# Nanobody substitutions against the head-to-tail stopper

The target is a head-to-tail stopper protein with this sequence: MSRHRRGIPAVFDVEHLPFNGTGADDYGNDVESWGEPDPRKFVTFIDPQSDELDLPGHIRDSVDVGIIVLPDFGPVSPRDREVIDGTVYDVVGQPKDYTRIPSLTGGGCYVVTLKVVKSS

Its site combines hydrophobic and polar strand residues, a short helical segment and the surrounding loops.

The starting binder, a 126-residue nanobody, is: QVQLQESGGGLVQPGGSLRLSCAASGFTFSKSDMYWVRQAPEKGLEWVSTIGLNNKNTYYKDSVKGRFTVSRDNAKNTLYLQMNSLKPEDAAQYYCAKQSIVYDPYYDEDYLKIYRGQGTQVTVSS

Backbone model:
């Protein structure tokens, strides 16, 4: 009867910021903006230098970190942002789909690749 | 080769305590989130606890919160689960686990894999 997942859950917090495009501030300068934070959960970080992530180069050289998310994470597009523990990340590219080989998560996962936004 | 080896299980009475240990090798333990999962007879695996890279990022299944404490010693490559106030429903084979993304060269794809040891049995009986 329960629909609760029995596998390893997405317990870590993230705020997803959808990209809204370019606007202007009160002084007429071009600024990019992101929409309302959407609280979401992710399964774990994947460090690009970790031997646990044996992917051919796609997150090692061009990104700072990956996160594993479950299929119900919600939509993600390039230029969106993820805020994790106060650190702001740009989403780099489209999420990588690893649902073809199901695992203990009950349907596989996606990897969202991230790059730290430069500090101001 | 990822290797995980659980120990510390046993028979206890309701309300008793056990401390499980998990010896890890074959990967960089200090950079890996770690998990405790359990399996009761004729049931699937059930998540119990998650720990991040240090002892301050801990998460628990609701039914064990306040009774179980997960911890790690990164210098010893060891994960622990202190189980207090044990109940009959906690009886299970307990496994420590880690997740990895593994490249499958046959399909030229990556997939999520959970590694676990052989487990250690926890039995709770009057």

Numbering is sequential along each chain and follows no antibody scheme. All structures and outcomes here are computed predictions, untested by experiment.

Initially, binder Trp47 lies along target residues 6 to 9, binder Thr50 and Tyr59 cover target Val11 and Phe12, and CDR3 reaches across neighbouring strands and loops. Each design is built from and compared with the reference, the best design so far.

## Threonine in place of Ser32 and Tyr111, aspartate in place of Ile114

In CDR3, binder Tyr111 rests against target Ile101 and binder Ile114 against target Leu104, while CDR1 Ser32 has no steady partner. Predicted binding holds about steady, and the reference stays.

None of the new residues makes a lasting contact. The pose shifts, losing hydrogen bonds to target Arg6 but gaining others to target Glu52, which may compensate.

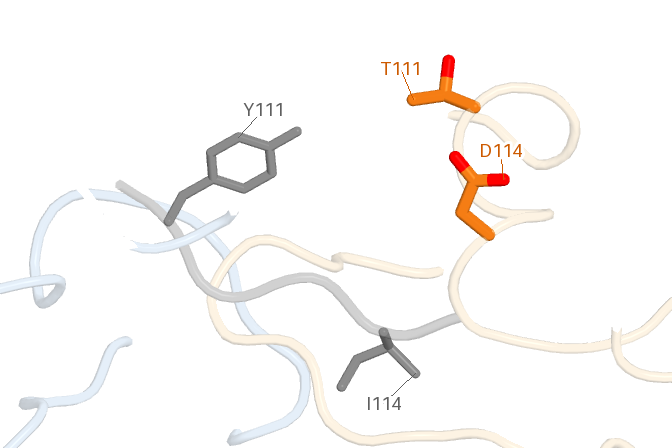
Aspartate in place of Ile114 and threonine in place of Tyr111, with the old binder laid onto the new pose: old side chains are gray, new ones orange, and target residues, blue elsewhere, are too distant to appear. These views use one predicted model apiece and draw its polar contacts as dashes; the text goes by what most predictions agree on, which may be fewer bonds.

## Glutamine in place of Lys31

Lys31, in CDR1, only grazes target Asp47. Modelled affinity shows no real departure from the reference, which is retained.

Glutamine finds no steady partner, suggesting that the lysine's marginal contact contributes little despite the opposite charges.

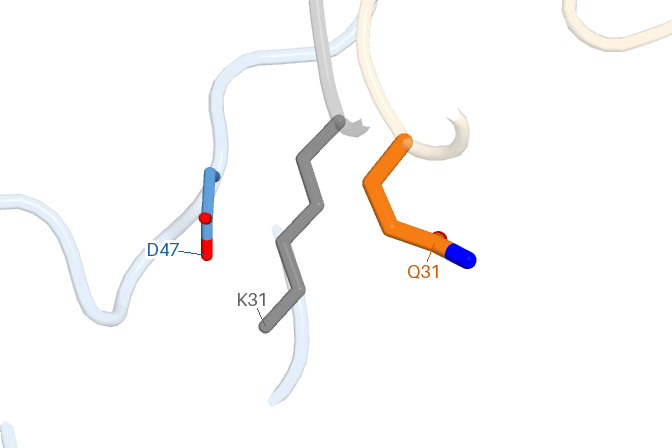
Glutamine in place of Lys31, beside target Asp47.

## Isoleucine in place of Gln99

Gln99, early in CDR3, brushes target Ile8, Val43 and Thr105. The predicted effect on binding is an improvement, and this design becomes the reference.

Isoleucine settles against target Thr44 and Ile68, and in the shifted pose binder Lys98 forms a salt bridge with target Asp51. Firmer packing on the strands and the new charge pair probably both help.

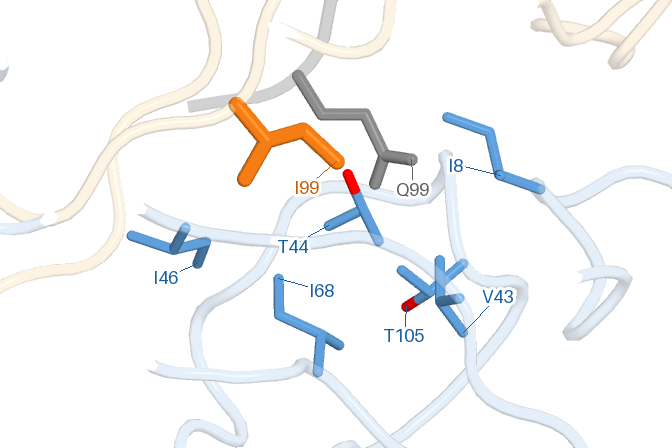
Isoleucine in place of Gln99, among target Ile8, Val43, Thr44, Ile46, Ile68 and Thr105.

## Aspartate in place of Tyr35, methionine in place of Asp110, tryptophan in place of Tyr111

CDR1 Tyr35 touches target Ile8 and hydrogen-bonds to target Thr44. In CDR3, Asp110 pairs with target Arg60, and Tyr111 skims target Tyr98 and Arg100. Versus the reference, this design is predicted to bind worse and is set aside.

In a shifted pose, aspartate still touches target Ile8, methionine meets target Tyr98, and tryptophan grazes target Leu104. Losing the hydrogen bond and salt bridge is a plausible cost, though no substitution is isolated.

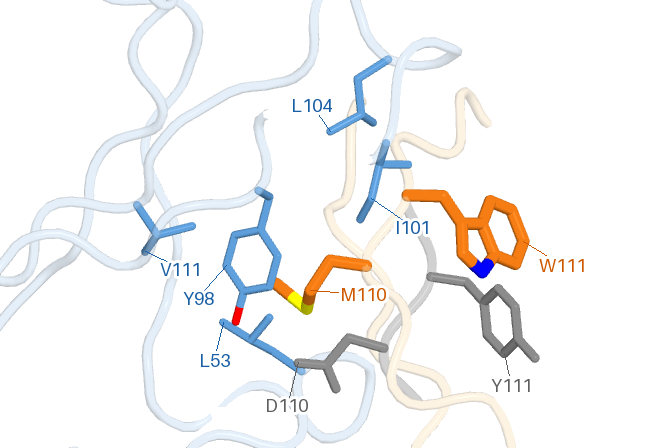
Methionine in place of Asp110 and tryptophan in place of Tyr111, with the old binder overlaid on the new pose, near target Tyr98, Ile101 and Leu104.

## Histidine in place of Lys31, leucine in place of Ile101, threonine in place of Tyr103

Binder Lys31 has no steady contact here. In CDR3, Ile101 sits against target Ile46 and Val111, and Tyr103 against target His58. According to the prediction, these substitutions make the binder better at holding the target, and all three enter the reference.

Histidine reaches target Ser50 in the helical segment, leucine lies against target Ile46 and Tyr98, and threonine has no partner. The first two may outweigh the lost tyrosine contact, but their shares cannot be separated.

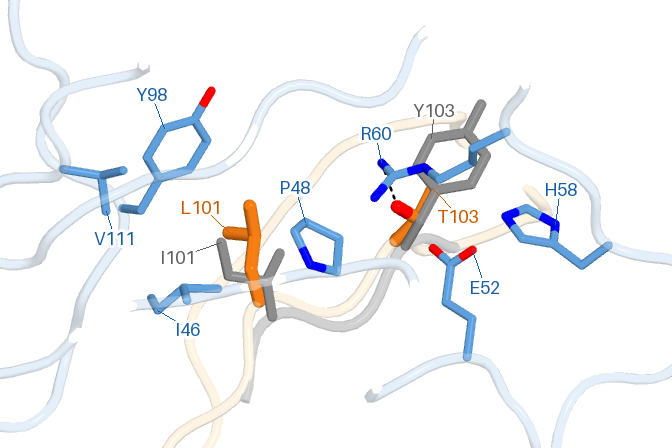
Leucine in place of Ile101 and threonine in place of Tyr103, with target Ile46, His58, Tyr98 and Val111.

## Lysine in place of His31, glutamine in place of Ile99, glutamate in place of Ile114

Binder His31 contacts target Ser50, binder Ile99 meets target Thr44 and Ile68, and binder Ile114 meets target Ile101 and Leu104. Predicted binding deteriorates sharply, so the reference stands.

The nanobody adopts a different pose. Glutamine lies against target Thr44, Ile46 and Ile68, but lysine scarcely reaches target Asp47 and glutamate has no steady partner. Giving up two separate footholds may unsettle the earlier arrangement.

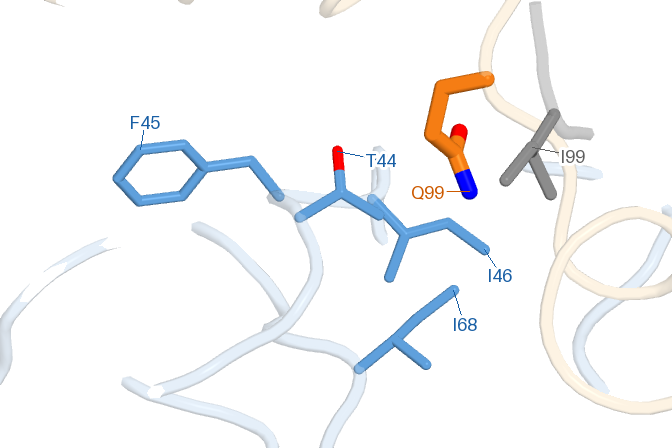
Glutamine in place of Ile99, with the old binder overlaid on the new pose, near target Thr44, Phe45, Ile46 and Ile68.

## Leucine in place of Ile99, glycine in place of Asp110, valine in place of Ile114

The two binder isoleucines have the contacts just described, and binder Asp110 leans on target Tyr98. Computed affinity declines from the reference, and the substitutions are dropped.

As the pose shifts, leucine trades target Ile68 for Ile8, glycine hardly reaches target Tyr98, and valine keeps only target Leu104. Binder Thr28 also loses its backbone hydrogen bond with target Ser50. Thinner packing and a more flexible CDR3 could both contribute.

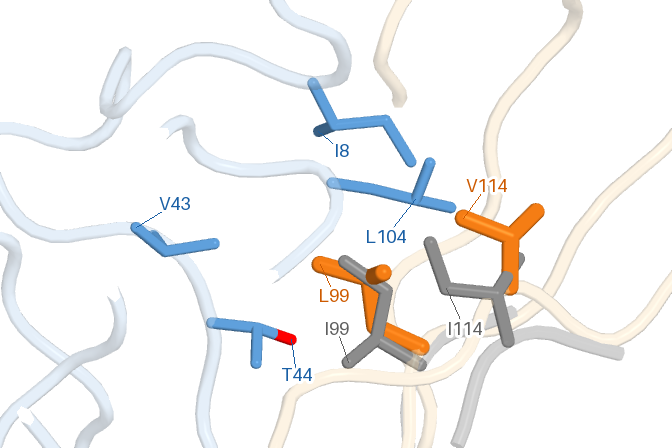
Leucine in place of Ile99 and valine in place of Ile114, with the old binder overlaid on the new pose, near target Ile8, Thr44 and Leu104.

## Isoleucine in place of Ser100

CDR3 Ser100 hydrogen-bonds to target Asp51. The expected effect on binding, judged against the reference, is a reduction, so serine stays.

Isoleucine makes no lasting contact. It lacks a hydroxyl to offer the carboxylate, which probably explains the loss.

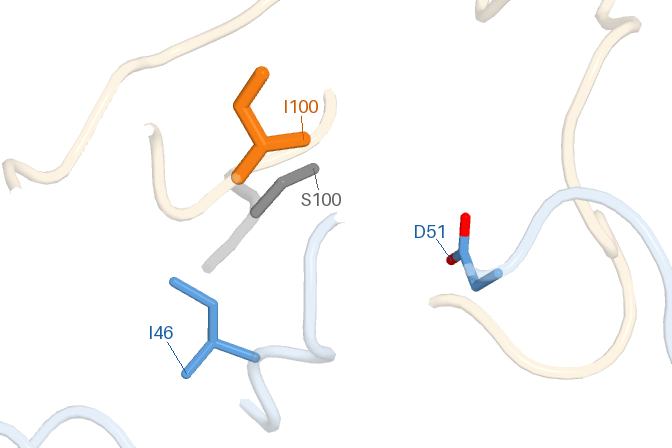
Isoleucine in place of Ser100, near target Ile46 and Asp51.

## Valine in place of Tyr59, glutamate in place of Thr103, leucine in place of Tyr111

CDR2 Tyr59 covers target Val11 and Phe12. Binder Thr103 has no steady contact, and binder Tyr111 brushes target Tyr98. Versus the reference, this design is modelled to bind far worse and is not kept.

Valine reaches only target Val11, while glutamate and leucine graze target Asp54 and Tyr98 respectively. Binder Asp33 also loses target Phe12, and binder Thr50 loses target Val11. Uncovering this hydrophobic patch is the likeliest cause, although the other substitutions may contribute.

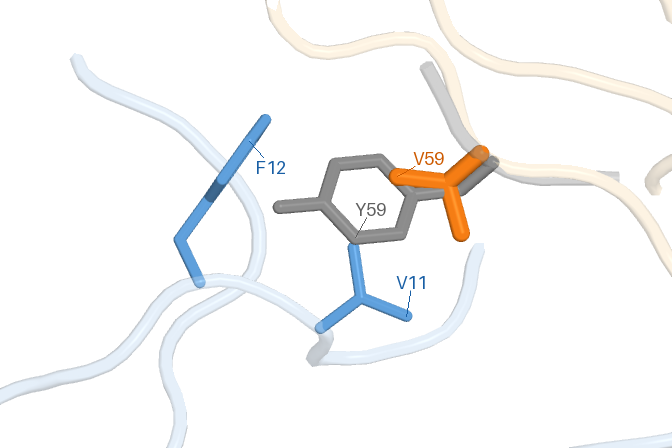
Valine in place of Tyr59, beside target Val11 and Phe12.

## Glutamine in place of Ile99, tyrosine in place of Thr103, glutamate in place of Ile114

Binder Ile99 rests on target Thr44 and Ile68, binder Thr103 is unengaged, and binder Ile114 rests on target Ile101 and Leu104. The prediction has this binder holding the target better, and it becomes the reference.

Glutamine keeps target Thr44, and tyrosine regains target His58. Glutamate lies along target Ser103 and Leu104, hydrogen-bonding to the latter's backbone. Binder Tyr35 and Leu112 gain hydrogen bonds to target Val43 and Tyr98 respectively.

The same glutamine and glutamate fare far worse alongside binder Lys31 and Thr103. Binder His31, Tyr103 or both may therefore support the pose in which these polar residues fit.

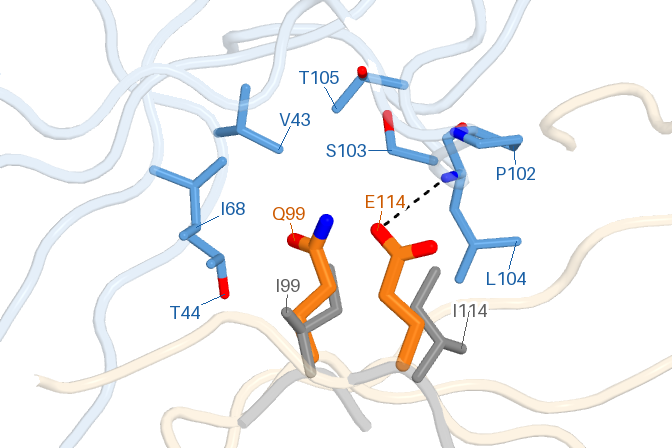
Glutamine in place of Ile99 and glutamate in place of Ile114, with target Thr44, Ile68, Ser103 and Leu104.

## Arginine in place of Gln99, leucine in place of Val102 and Pro105

Within CDR3, Gln99 contacts target Thr44, Val102 skims target Arg60, and Pro105 has no steady partner. Predicted binding deteriorates greatly, leaving the reference unchanged.

In a different pose, arginine touches target Glu52 and hydrogen-bonds to the backbone of target Phe45. Binder Leu102 meets target Ile101, and binder Leu105 meets target Gly108 and Cys109. Arginine's bulk or the loss of proline's rigidity may reshape the loop at a cost these contacts cannot repay.

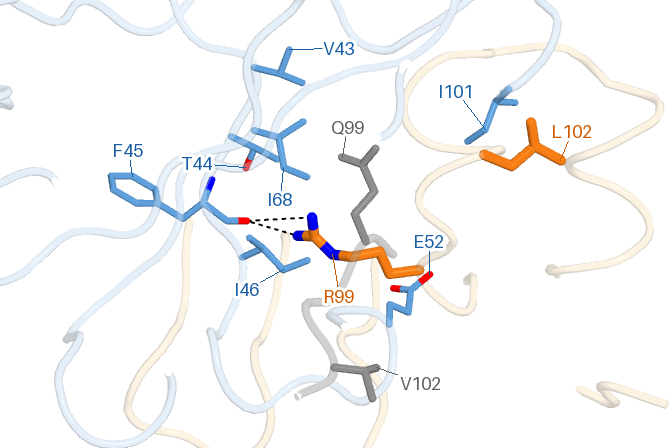
Arginine in place of Gln99 and leucine in place of Val102, with target Thr44, Phe45, Glu52 and Ile101.

## Isoleucine in place of Tyr59

Binder Tyr59 spans target Val11 and Phe12. Modelled affinity declines steeply from the reference, and tyrosine is retained.

Like valine, isoleucine touches only target Val11. This single substitution suggests that hydrophobicity is insufficient without the ring's reach to target Phe12.

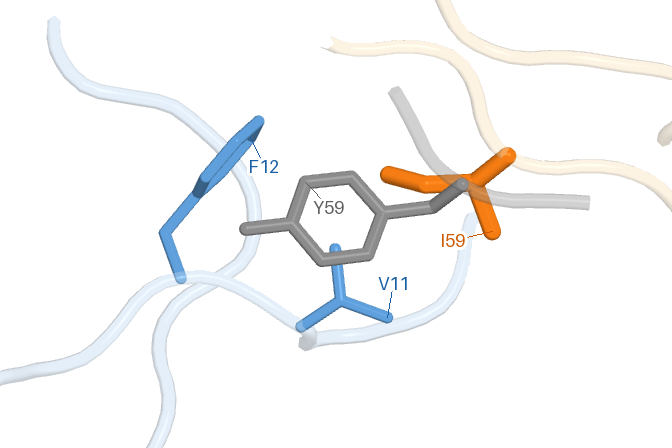
Isoleucine in place of Tyr59, beside target Val11 and Phe12.

## Isoleucine in place of Gln99, alongside Glu114

Binder Gln99 rests against target Thr44. The computed effect on binding is a large reduction, so glutamine stays.

Isoleucine contacts target Ile68 and Leu104, while the hydrogen bonds from binder Tyr35 to target Val43 and from binder Leu112 to target Tyr98 disappear. A substitution that helps the starting design thus appears to disturb this reference's hydrogen-bond network.

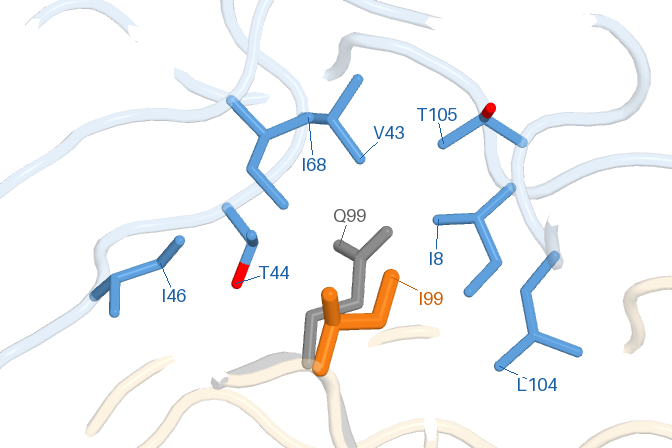
Isoleucine in place of Gln99, among target Val43, Thr44, Ile68 and Leu104.

## Asparagine in place of Tyr107

CDR3 Tyr107 has no lasting target contact. This design is predicted to bind about as well as the reference, which remains in place.

Asparagine is equally unengaged, consistent with a position outside the interface. Binder Gln99 loses its contact with target Thr44 at no evident cost.

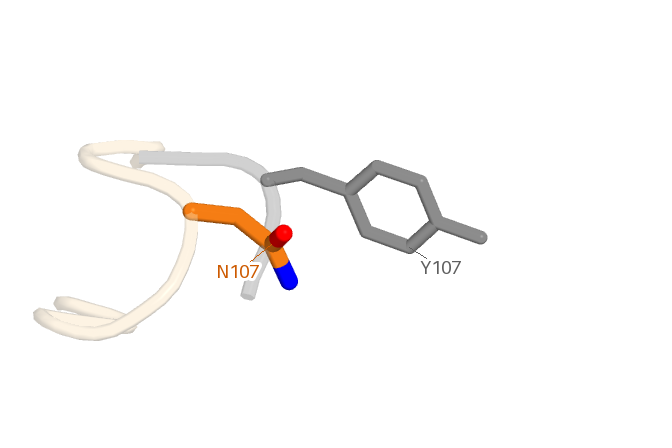
Asparagine in place of Tyr107, with no target residue near enough to draw.

## Tyrosine in place of Gly26, glutamate in place of Asp110, isoleucine in place of Glu114

CDR1 Gly26 grazes target Leu53, binder Asp110 pairs with target Arg60, and binder Glu114 engages target Ser103 and Leu104. According to the prediction, this binder is worse at holding the target, and the reference stands.

Tyrosine brushes target Asp51, and glutamate only skims target Arg60, Lys96 and Tyr98. Isoleucine touches target Leu104, but its side chain cannot hydrogen-bond. The two lost polar interactions probably outweigh a new hydrogen bond between binder His31 and target Ser50.

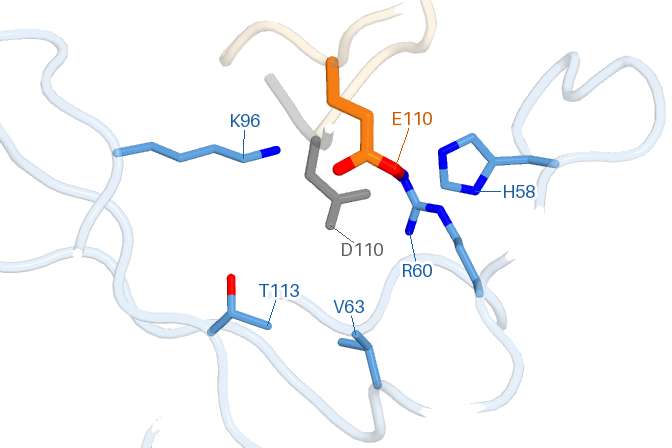
Glutamate in place of Asp110, near target His58, Arg60, Val63, Lys96 and Thr113.

## What this target wants from a binder

The best design overall is: QVQLQESGGGLVQPGGSLRLSCAASGFTFSHSDMYWVRQAPEKGLEWVSTIGLNNKNTYYKDSVKGRFTVSRDNAKNTLYLQMNSLKPEDAAQYYCAKQSLVYDPYYDEDYLKEYRGQGTQVTVSS

It carries histidine in place of Lys31, leucine in place of Ile101 and glutamate in place of Ile114. It is predicted to bind far better than the start, with a confidently modelled interface.

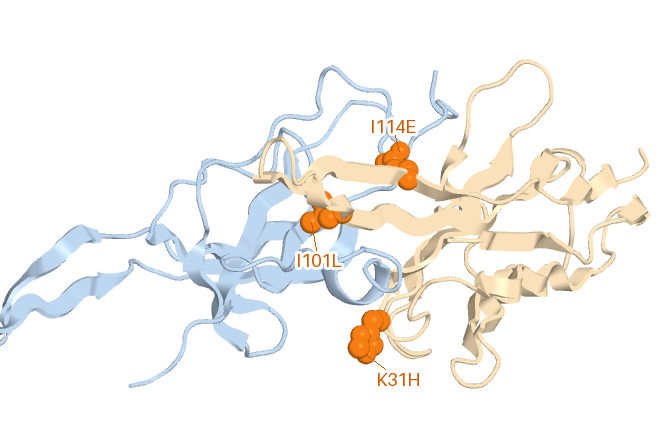
The final complex, with the target pale blue, the binder pale orange and side chains that differ from the start as orange spheres.

The predictions favor broad coverage of the target's N-terminal segment: binder Trp47 along target residues 6 to 9, binder Tyr35 between target Ile8, Val43 and Thr44, and binder Thr50 with the aromatic Tyr59 over target Val11 and Phe12.

In CDR3, they favor a small hydrogen-bond donor at 100 and a positive charge at 98 for target Asp51. Leucines at binder 101 and 112 cover hydrophobic surface, and binder Tyr103 meets target His58. Binder Asp110 pairs with target Arg60, and binder Glu114 bonds to the backbone of target Leu104. Binder position 99 depends on context, preferring isoleucine at the start and glutamine in the final interface. Apart from positions 59, 99 and 100, these preferences rest on modelled contacts or combined substitutions.

The predictions disfavor valine or isoleucine at binder 59, isoleucine at 100, and combinations that strip polar contacts from 35, 110 or 114 or introduce arginine at 99 while removing Pro105. Binder position 107 appears to tolerate change.